The binder covers a surface of a Streptomyces SUKH-3 domain containing protein where a glutamate-rich helix lies beside a strand and loops bearing tryptophans and a histidine. The binder itself is a 67-residue minibinder with three helices.

Target: MTVTTRPRGEVERWLVRNGWEPGRDVSERVAEFIECAEDWAKREGFPAPVFDAARDFLRSYGLLELKAEKHPGRSLEINPAGGHESDYESIAELTEELGVRLFRVGFDMPEWGRILMDEAGRFYYLHWSGSYVLGNDVYEALGNWLVNNLEELD

Starting binder: GGPSLITLKAAEERKQRKRARNLKKFLRQTHKDSPEEFRRQLVRMRPESKKDPDLWAVYEELYKEFS

Modelled complex:
């Protein structure tokens, strides 16, 4: 059984309904959250400096709360400073497994999955049940999140 | 050929035990941050936890410890 990726226009309309717009720039607002996340990771012993791809993503999409309209209570918060302290060890473990740098850009509710990005702009979903590929760019990742289309990493 | 049936069973069991350890770690961290959120997560997790003996053991342990 195969779940197809959502059309880009559908994802974009959903983003707009949740406060996104073309040219959105929250780099000033998100900067302190990025700094907070970097400081927290460092204090936990798992330094994770932000990189260009993650900074660019957060500039446009940062601090949005994206609601799954067909599933009340299901939402994705694009906030690098949110989540649990223990997340940084789990992310570092996945970084070692994948051989790429990862930066947490958000989390979802009620699952508490961690939305991670690598330097190539690929997205991953880290959950207690496993680690998953979410998408190779923003629209693919968000579209897959909306329909719960996750490919588990082995 | 591929791995033997015994080897595949052992690998799957190891993966399931890892998930159980990660679930316990997640639920303990959730309780540390918010006992109310922990209770909501336990309620959400109960049906799925019942499907797997390793997950059920985690559910029962934490329910007993924090209820």
């Amino acid at each position: 059984m195969t779940v197809t990726t959502r059309p880009r226009g559908e994802v974009e309309r959903w983003l707009v309904r949740n406060g996104w717009e073309p040219g959105r720039d929250v780099s000033e607002r998100v900067a302190e959250f990025i700094e907070c996340a970097e400081d927290w990771a460092k204090r936990e012993g798992f330094p994770a400096p932000v990189f260009d791809a993650a900074r660019d993503f957060l500039r446009s999409y940062g601090l949005l709360e994206l609601k799954a309209e067909k599933h009340p209570g299901r939402s994705l918060e694009i906030n690098p400073a949110g989540g649990h302290e223990s997340d940084y060890e789990s992310i570092a473990e996945l970084t070692e497994e994948l051989g790429v740098r990862l930066f947490r850009v958000g989390f979802d509710m009620p699952e508490w999955g961690r939305i991670l990005m690598d330097e190539a702009g690929r997205f991953y979903y880290l959950h207690w049940s496993g680690s998953y590929v979410l998408g190779n760019d923003v629209y693919e990742a968000l579209g897959n999140w909306l329909v719960n289309n996750l490919e588990e990493l082995d | 050929g591929g791995p033997s049936l015994i080897t595949l069973k052992a690998a799957e069991e190891r993966k399931q035990r890892k998930r159980a350890r990660n679930l316990k770690k997640f639920l303990r961290q959730t309780h540390k941050d918010s006992p109310e959120e922990f209770r909501r997560q336990l309620v959400r997790m109960r049906p799925e936890s019942k499907k797997d003996p390793d997950l059920w053991a985690v559910y029962e342990e934490l329910y007993k410890e924090f209820s």

All structures and binding effects here are computed, not measured, and may be mistaken. Mutations are always in the binder. Each candidate is compared with the parent, the best design so far, which stays in place unless a candidate improves on it.

In helix 1, R19 rests on target S129, and Q29 on target H84 and S86. What does R19L/Q29L do?

Prediction: It strongly destabilizes the complex. The leucines reach target W128 and W112, respectively, but the binder shifts, losing the salt bridge from K15 to target E152 and the hydrogen bond from Q41 to the backbone of target P110. The new hydrophobic contacts apparently cannot compensate.

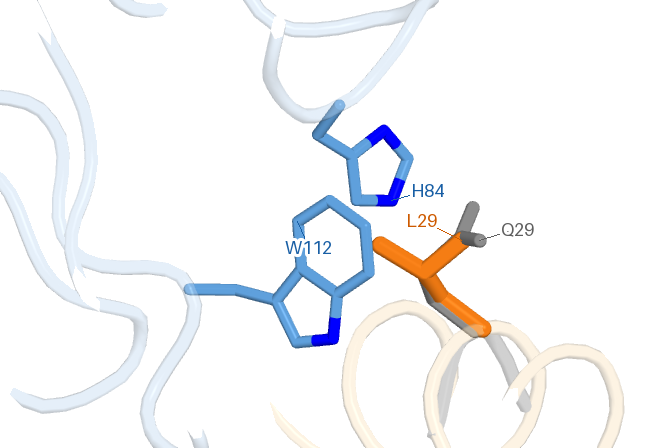
Q29L near target H84 and W112, with the old binder laid onto the new pose; old side chains are gray, new ones orange and target residues blue. These views use one predicted model apiece and draw its polar contacts as dashes; a bond that most other predictions lack is treated as absent in the text.

L23 touches target W128, while F26 lies against target H84, W112 and W128. How does L23I/F26N fare?

Prediction: The complex is greatly destabilized, and no reliable binding arrangement emerges. Small, polar asparagine probably cannot replace a ring among aromatic residues, though isoleucine may share the blame.

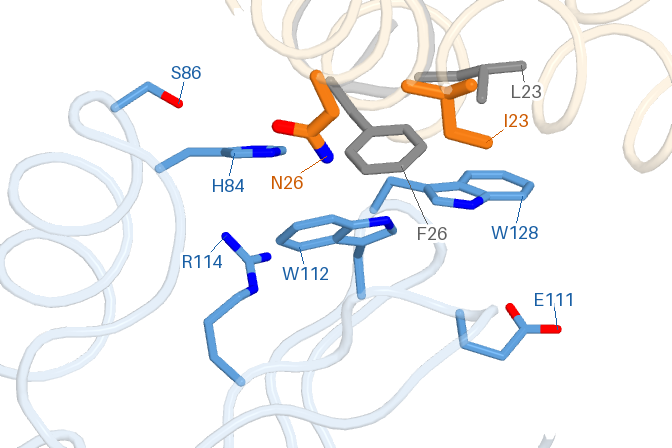
L23I/F26N laid onto the parent's pose, near target H84, W112 and W128.

T30 grazes target H84, and E37, in helix 2, hydrogen-bonds to target W112. What follows from T30V/E37K?

Prediction: The pair destabilizes the complex. V30 adds nothing, and K37 has no lasting partner. Lysine cannot accept a hydrogen bond from tryptophan, which may explain the loss.

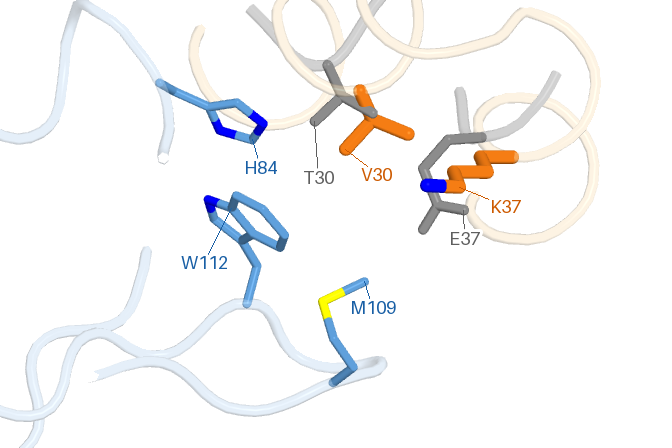
T30V/E37K with target H84, M109 and W112.

I6 and A20 in helix 1 and V43 in helix 2 have no lasting target contact. Does I6F/A20V/V43A matter?

Prediction: It stabilizes the complex and becomes the parent. The new residues also stay off the target, but R21 gains a salt bridge to target E93 while Q29 leaves target S86. Any benefit is presumably indirect.

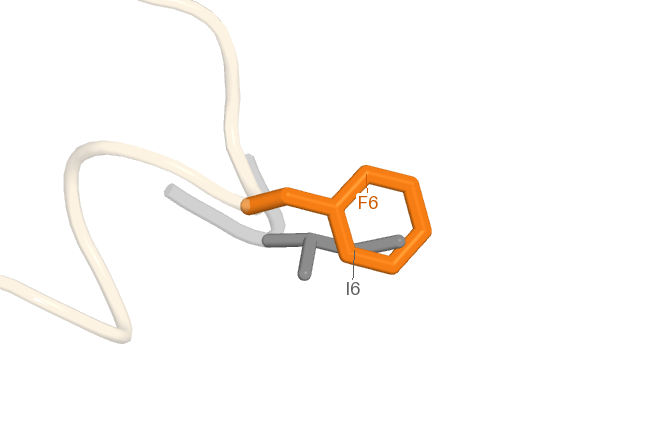
I6F, with the old binder laid onto the new pose and no target residue nearby.

G2, in the opening loop, and L5 and R17, in helix 1, likewise lack steady contacts. What about G2P/L5I/R17K?

Prediction: Stability is essentially unchanged, and the parent stays. None of the three engages the target afterward either.

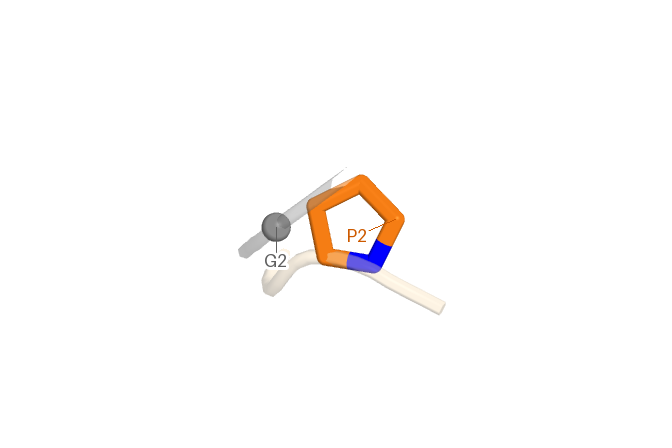
G2P, with no target residue close enough to draw.

N22 in helix 1 leans on target W128. R44 in helix 2 touches target P110 and forms a salt bridge with target E111. What is the effect of N22K/R44M?

Prediction: Together they destabilize the complex. K22 keeps its contact and adds a salt bridge to target E93, while M44 retains only target P110. The lost charge pair seems to outweigh the new one.

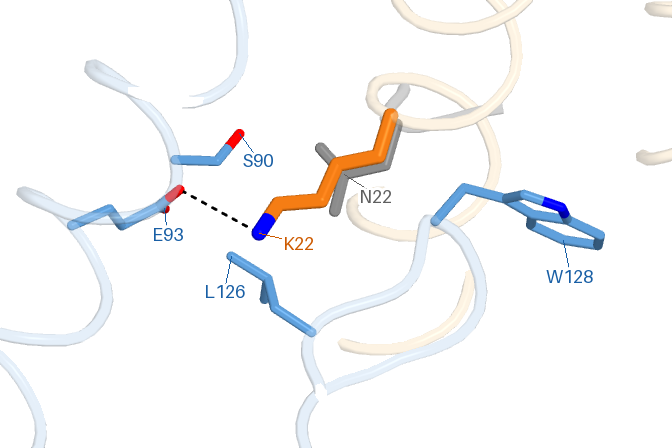
N22K with target E93 and W128.

R19 meets target S129, K32 in helix 1 pairs with target E85, and L55 in helix 3 touches target W128. How does R19E/K32I/L55M compare?

Prediction: Destabilization is severe, leaving the binder's placement uncertain. Removing two positive charges and adding a negative one probably suits this acidic surface poorly.

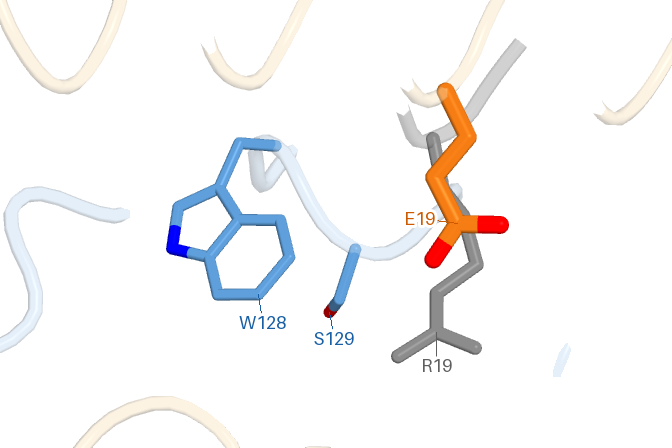
R19E with target W128 and S129.

Q29 contacts target H84, and R44 engages target P110 and E111. What happens with Q29I/R44T?

Prediction: The complex is sharply destabilized. I29 still touches target H84, but T44 loses both partners, and K25 loses its salt bridge to target E89. Threonine likely lacks the necessary reach and charge.

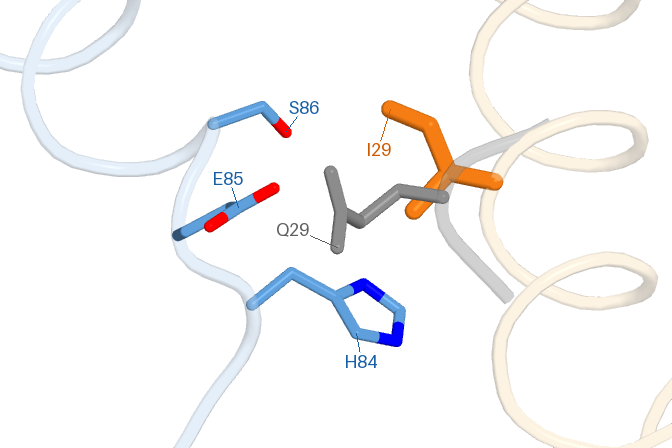
Q29I with target H84, E85 and S86.

F26 sits among the target's aromatic rings, and E37 began with a hydrogen bond to target W112. What does F26M/E37D do?

Prediction: It destabilizes the complex by a wide margin. M26 keeps only target H84, and the shorter D37 has no steady contact. Both target tryptophans lose partners, suggesting that retaining hydrophobicity and charge is insufficient without the shape.

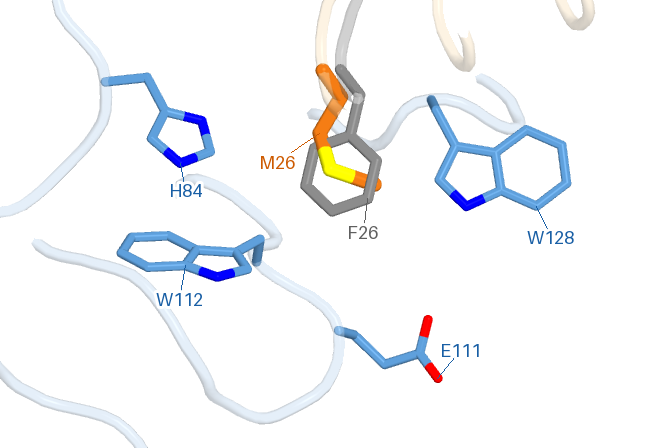
F26M with target H84, W112 and W128.

L23 and F26 share target W128, and K32 pairs with target E85. How does L23I/F26Y/K32D fare?

Prediction: A large destabilization follows, with no dependable placement. Aspartate could repel target E85, tyrosine could bury a hydroxyl, and β-branched isoleucine could fit poorly. These effects cannot be separated.

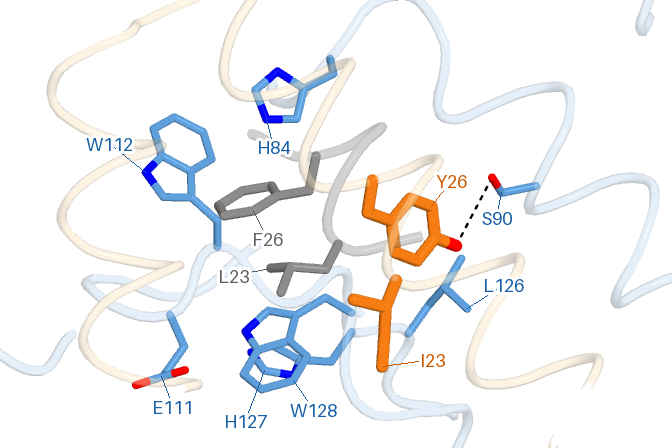
L23I/F26Y with target H84, W112 and W128.

N22 lies against target W128, and K32 holds its salt bridge to target E85. What comes of N22W/K32L?

Prediction: The complex is heavily destabilized. The binder settles differently, with W22 on target G73, M109 and P110, and L32 without a partner. Tryptophan's bulk, the missing charge or both may dislodge it.

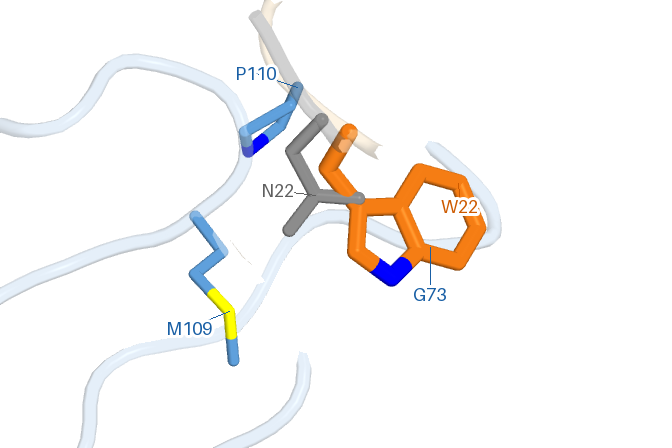
W22 of N22W near target G73, M109 and P110, with the old binder laid onto the new pose.

R19 touches target S129, and R44 touches target P110 and E111. What is expected of R19F/R44Q?

Prediction: It greatly destabilizes the complex, and no trustworthy arrangement is found. Losing both arginines plausibly weakens attraction to the acidic target.

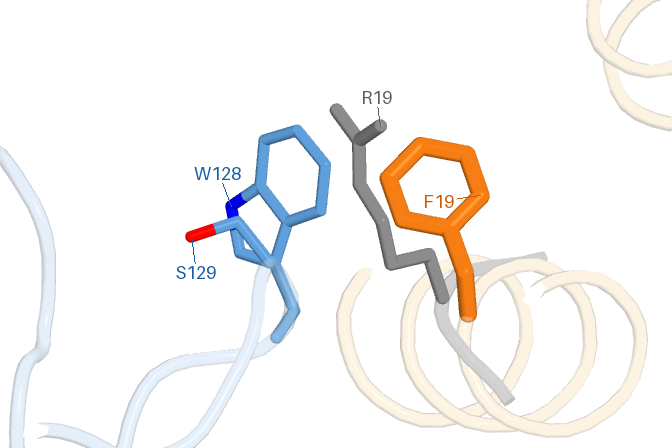
R19F with target W128 and S129.

T30 skims target H84, M45 in helix 2 now only brushes target W128, and D54 in helix 3 has no steady partner. What does T30L/M45I/D54E do?

Prediction: The trio stabilizes the complex and is carried forward. L30 reaches target W112, as does Q41, while I45 and E54 add no contacts. Better coverage of that tryptophan is a likely reason, since the shorter valine tried earlier did not reach it.

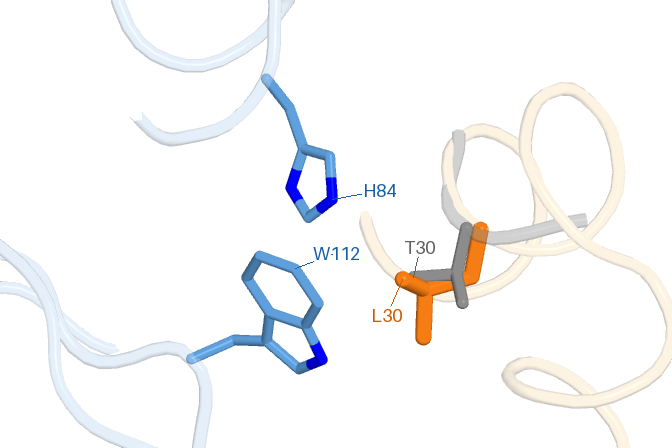
T30L with target H84 and W112.

In helix 2, I45 grazes target W128, while S49 and K50 lack steady contacts. How does I45P/S49I/K50R compare?

Prediction: Here the complex is strongly destabilized. I49 reaches target W128, but P45 loses touch, R50 finds no partner, and K25 and Q29 leave target S86. Proline may distort the helix, since it cannot donate a backbone hydrogen bond.

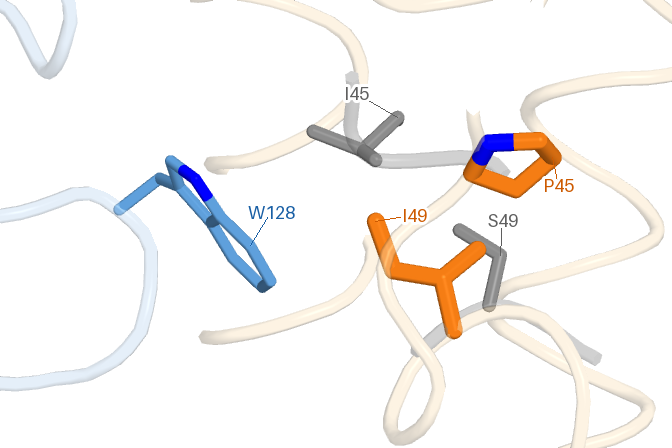
I45P/S49I with target W128.

L30 rests on target W112, and S49 has no lasting partner. What follows from L30M/S49L?

Prediction: The complex is stabilized, making this the new parent. M30 stays on target W112, and L49 reaches target W128. D33 gains a hydrogen bond to target H84, and R44 one to the backbone of target P110. Fuller burial of the tryptophans may help, though neither mutation is tested alone.

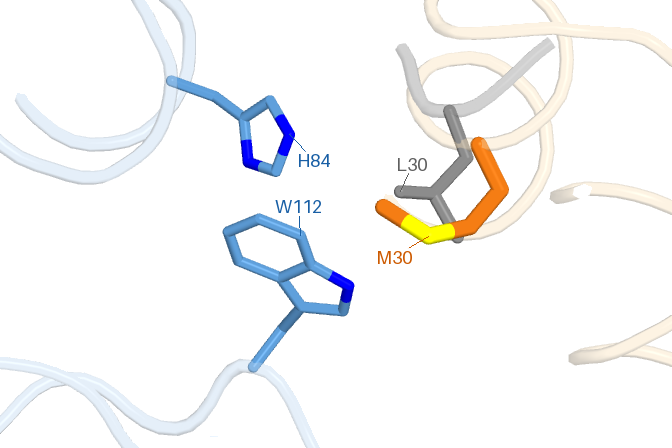
L30M with target H84 and W112.

K32 pairs with target E85, and I45 lightly touches target W128. What is the effect of K32H/I45G?

Prediction: It severely destabilizes the complex. Neither new residue holds a contact, and K25 and R44 lose interactions too. Mostly neutral histidine is probably a poor substitute for lysine, and glycine may loosen helix 2.

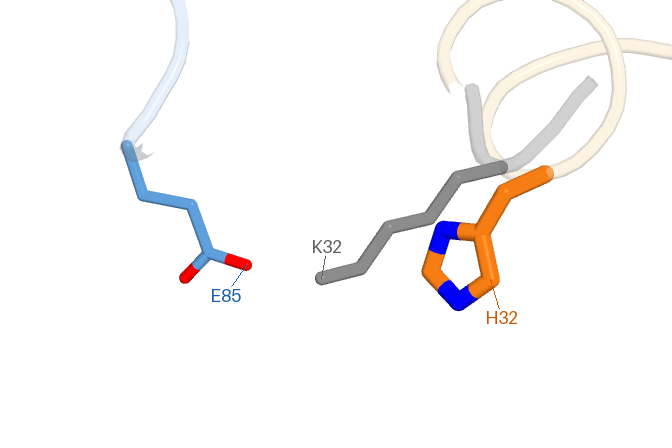
K32H with target E85.

Q29 touches target H84 and hydrogen-bonds to target S86, R44 grips target P110 and E111, and L55 meets target W128. What about Q29M/R44A/L55E?

Prediction: These mutations destabilize the complex. M29 keeps only target H84, while A44 and E55 disengage. Losses at three sites likely add up.

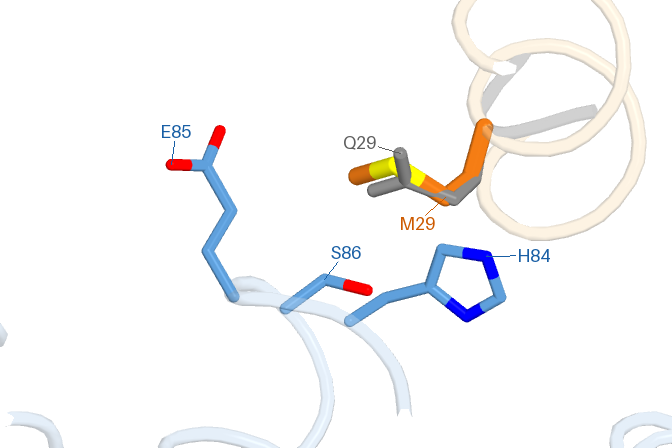
Q29M with target H84, E85 and S86.

N22 and, in helix 2, E48 lie against target W128, while E37 now just skims target W112. How does N22V/E37D/E48R fare?

Prediction: The result is a destabilized complex. V22 keeps its contact, D37 has none, and R48 trades the tryptophan for a salt bridge to target E111. L55 leaves target W128 and Q29 loses its hydrogen bond, which may outweigh the gains.

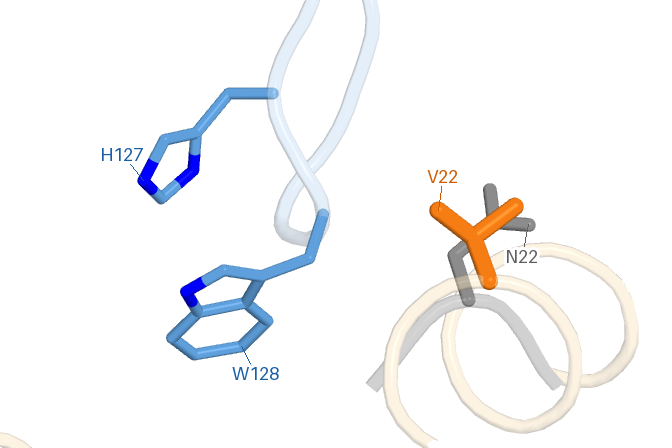
N22V with target H127 and W128.

R19 hydrogen-bonds to the backbone of target S129, L23 touches target W128, and R44 holds target P110 and E111. What does R19P/L23I/R44A do?

Prediction: It drastically destabilizes the complex, leaving no credible placement. Proline could kink helix 1, and two positive charges disappear.

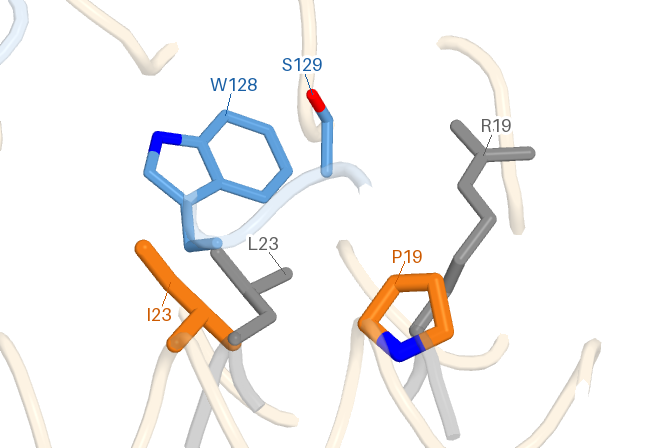
R19P/L23I with target W128 and S129.

The best design overall carries I6F/A20V/T30M/V43A/M45I/S49L/D54E. It is predicted to form a far more stable complex than the starting binder, with a confidently modelled interface.

Final binder: GGPSLFTLKAAEERKQRKRVRNLKKFLRQMHKDSPEEFRRQLARIRPELKKDPELWAVYEELYKEFS

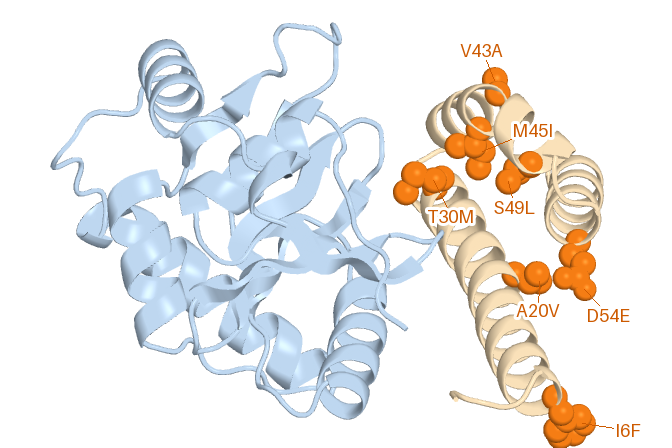
The final complex, with the target pale blue, the binder pale orange and side chains that differ from the start as orange spheres.

The predictions favor a binder that covers the target's two tryptophans. F26 spans both, leucine or methionine at binder position 30 reaches target W112, and leucines at 23, 49 and 55 join N22 and E48 around target W128.

Around that center they favor long, positive side chains. Binder K18, R21, K25, K32 and R44 pair with target E97, E93, E89, E85 and E111, respectively. Hydrogen bonds complete the interface: R19 to the backbone of target S129, Q41 and R44 to that of target P110, Q29 to target S86, and D33 to target H84.

They disfavor replacing binder R19, F26, K32 or R44, putting isoleucine at 23, making 29 hydrophobic, shortening or reversing the charge of E37, and placing proline or glycine within the contacting helices. Because every candidate combines mutations, these preferences are inferred from recurring patterns rather than isolated effects.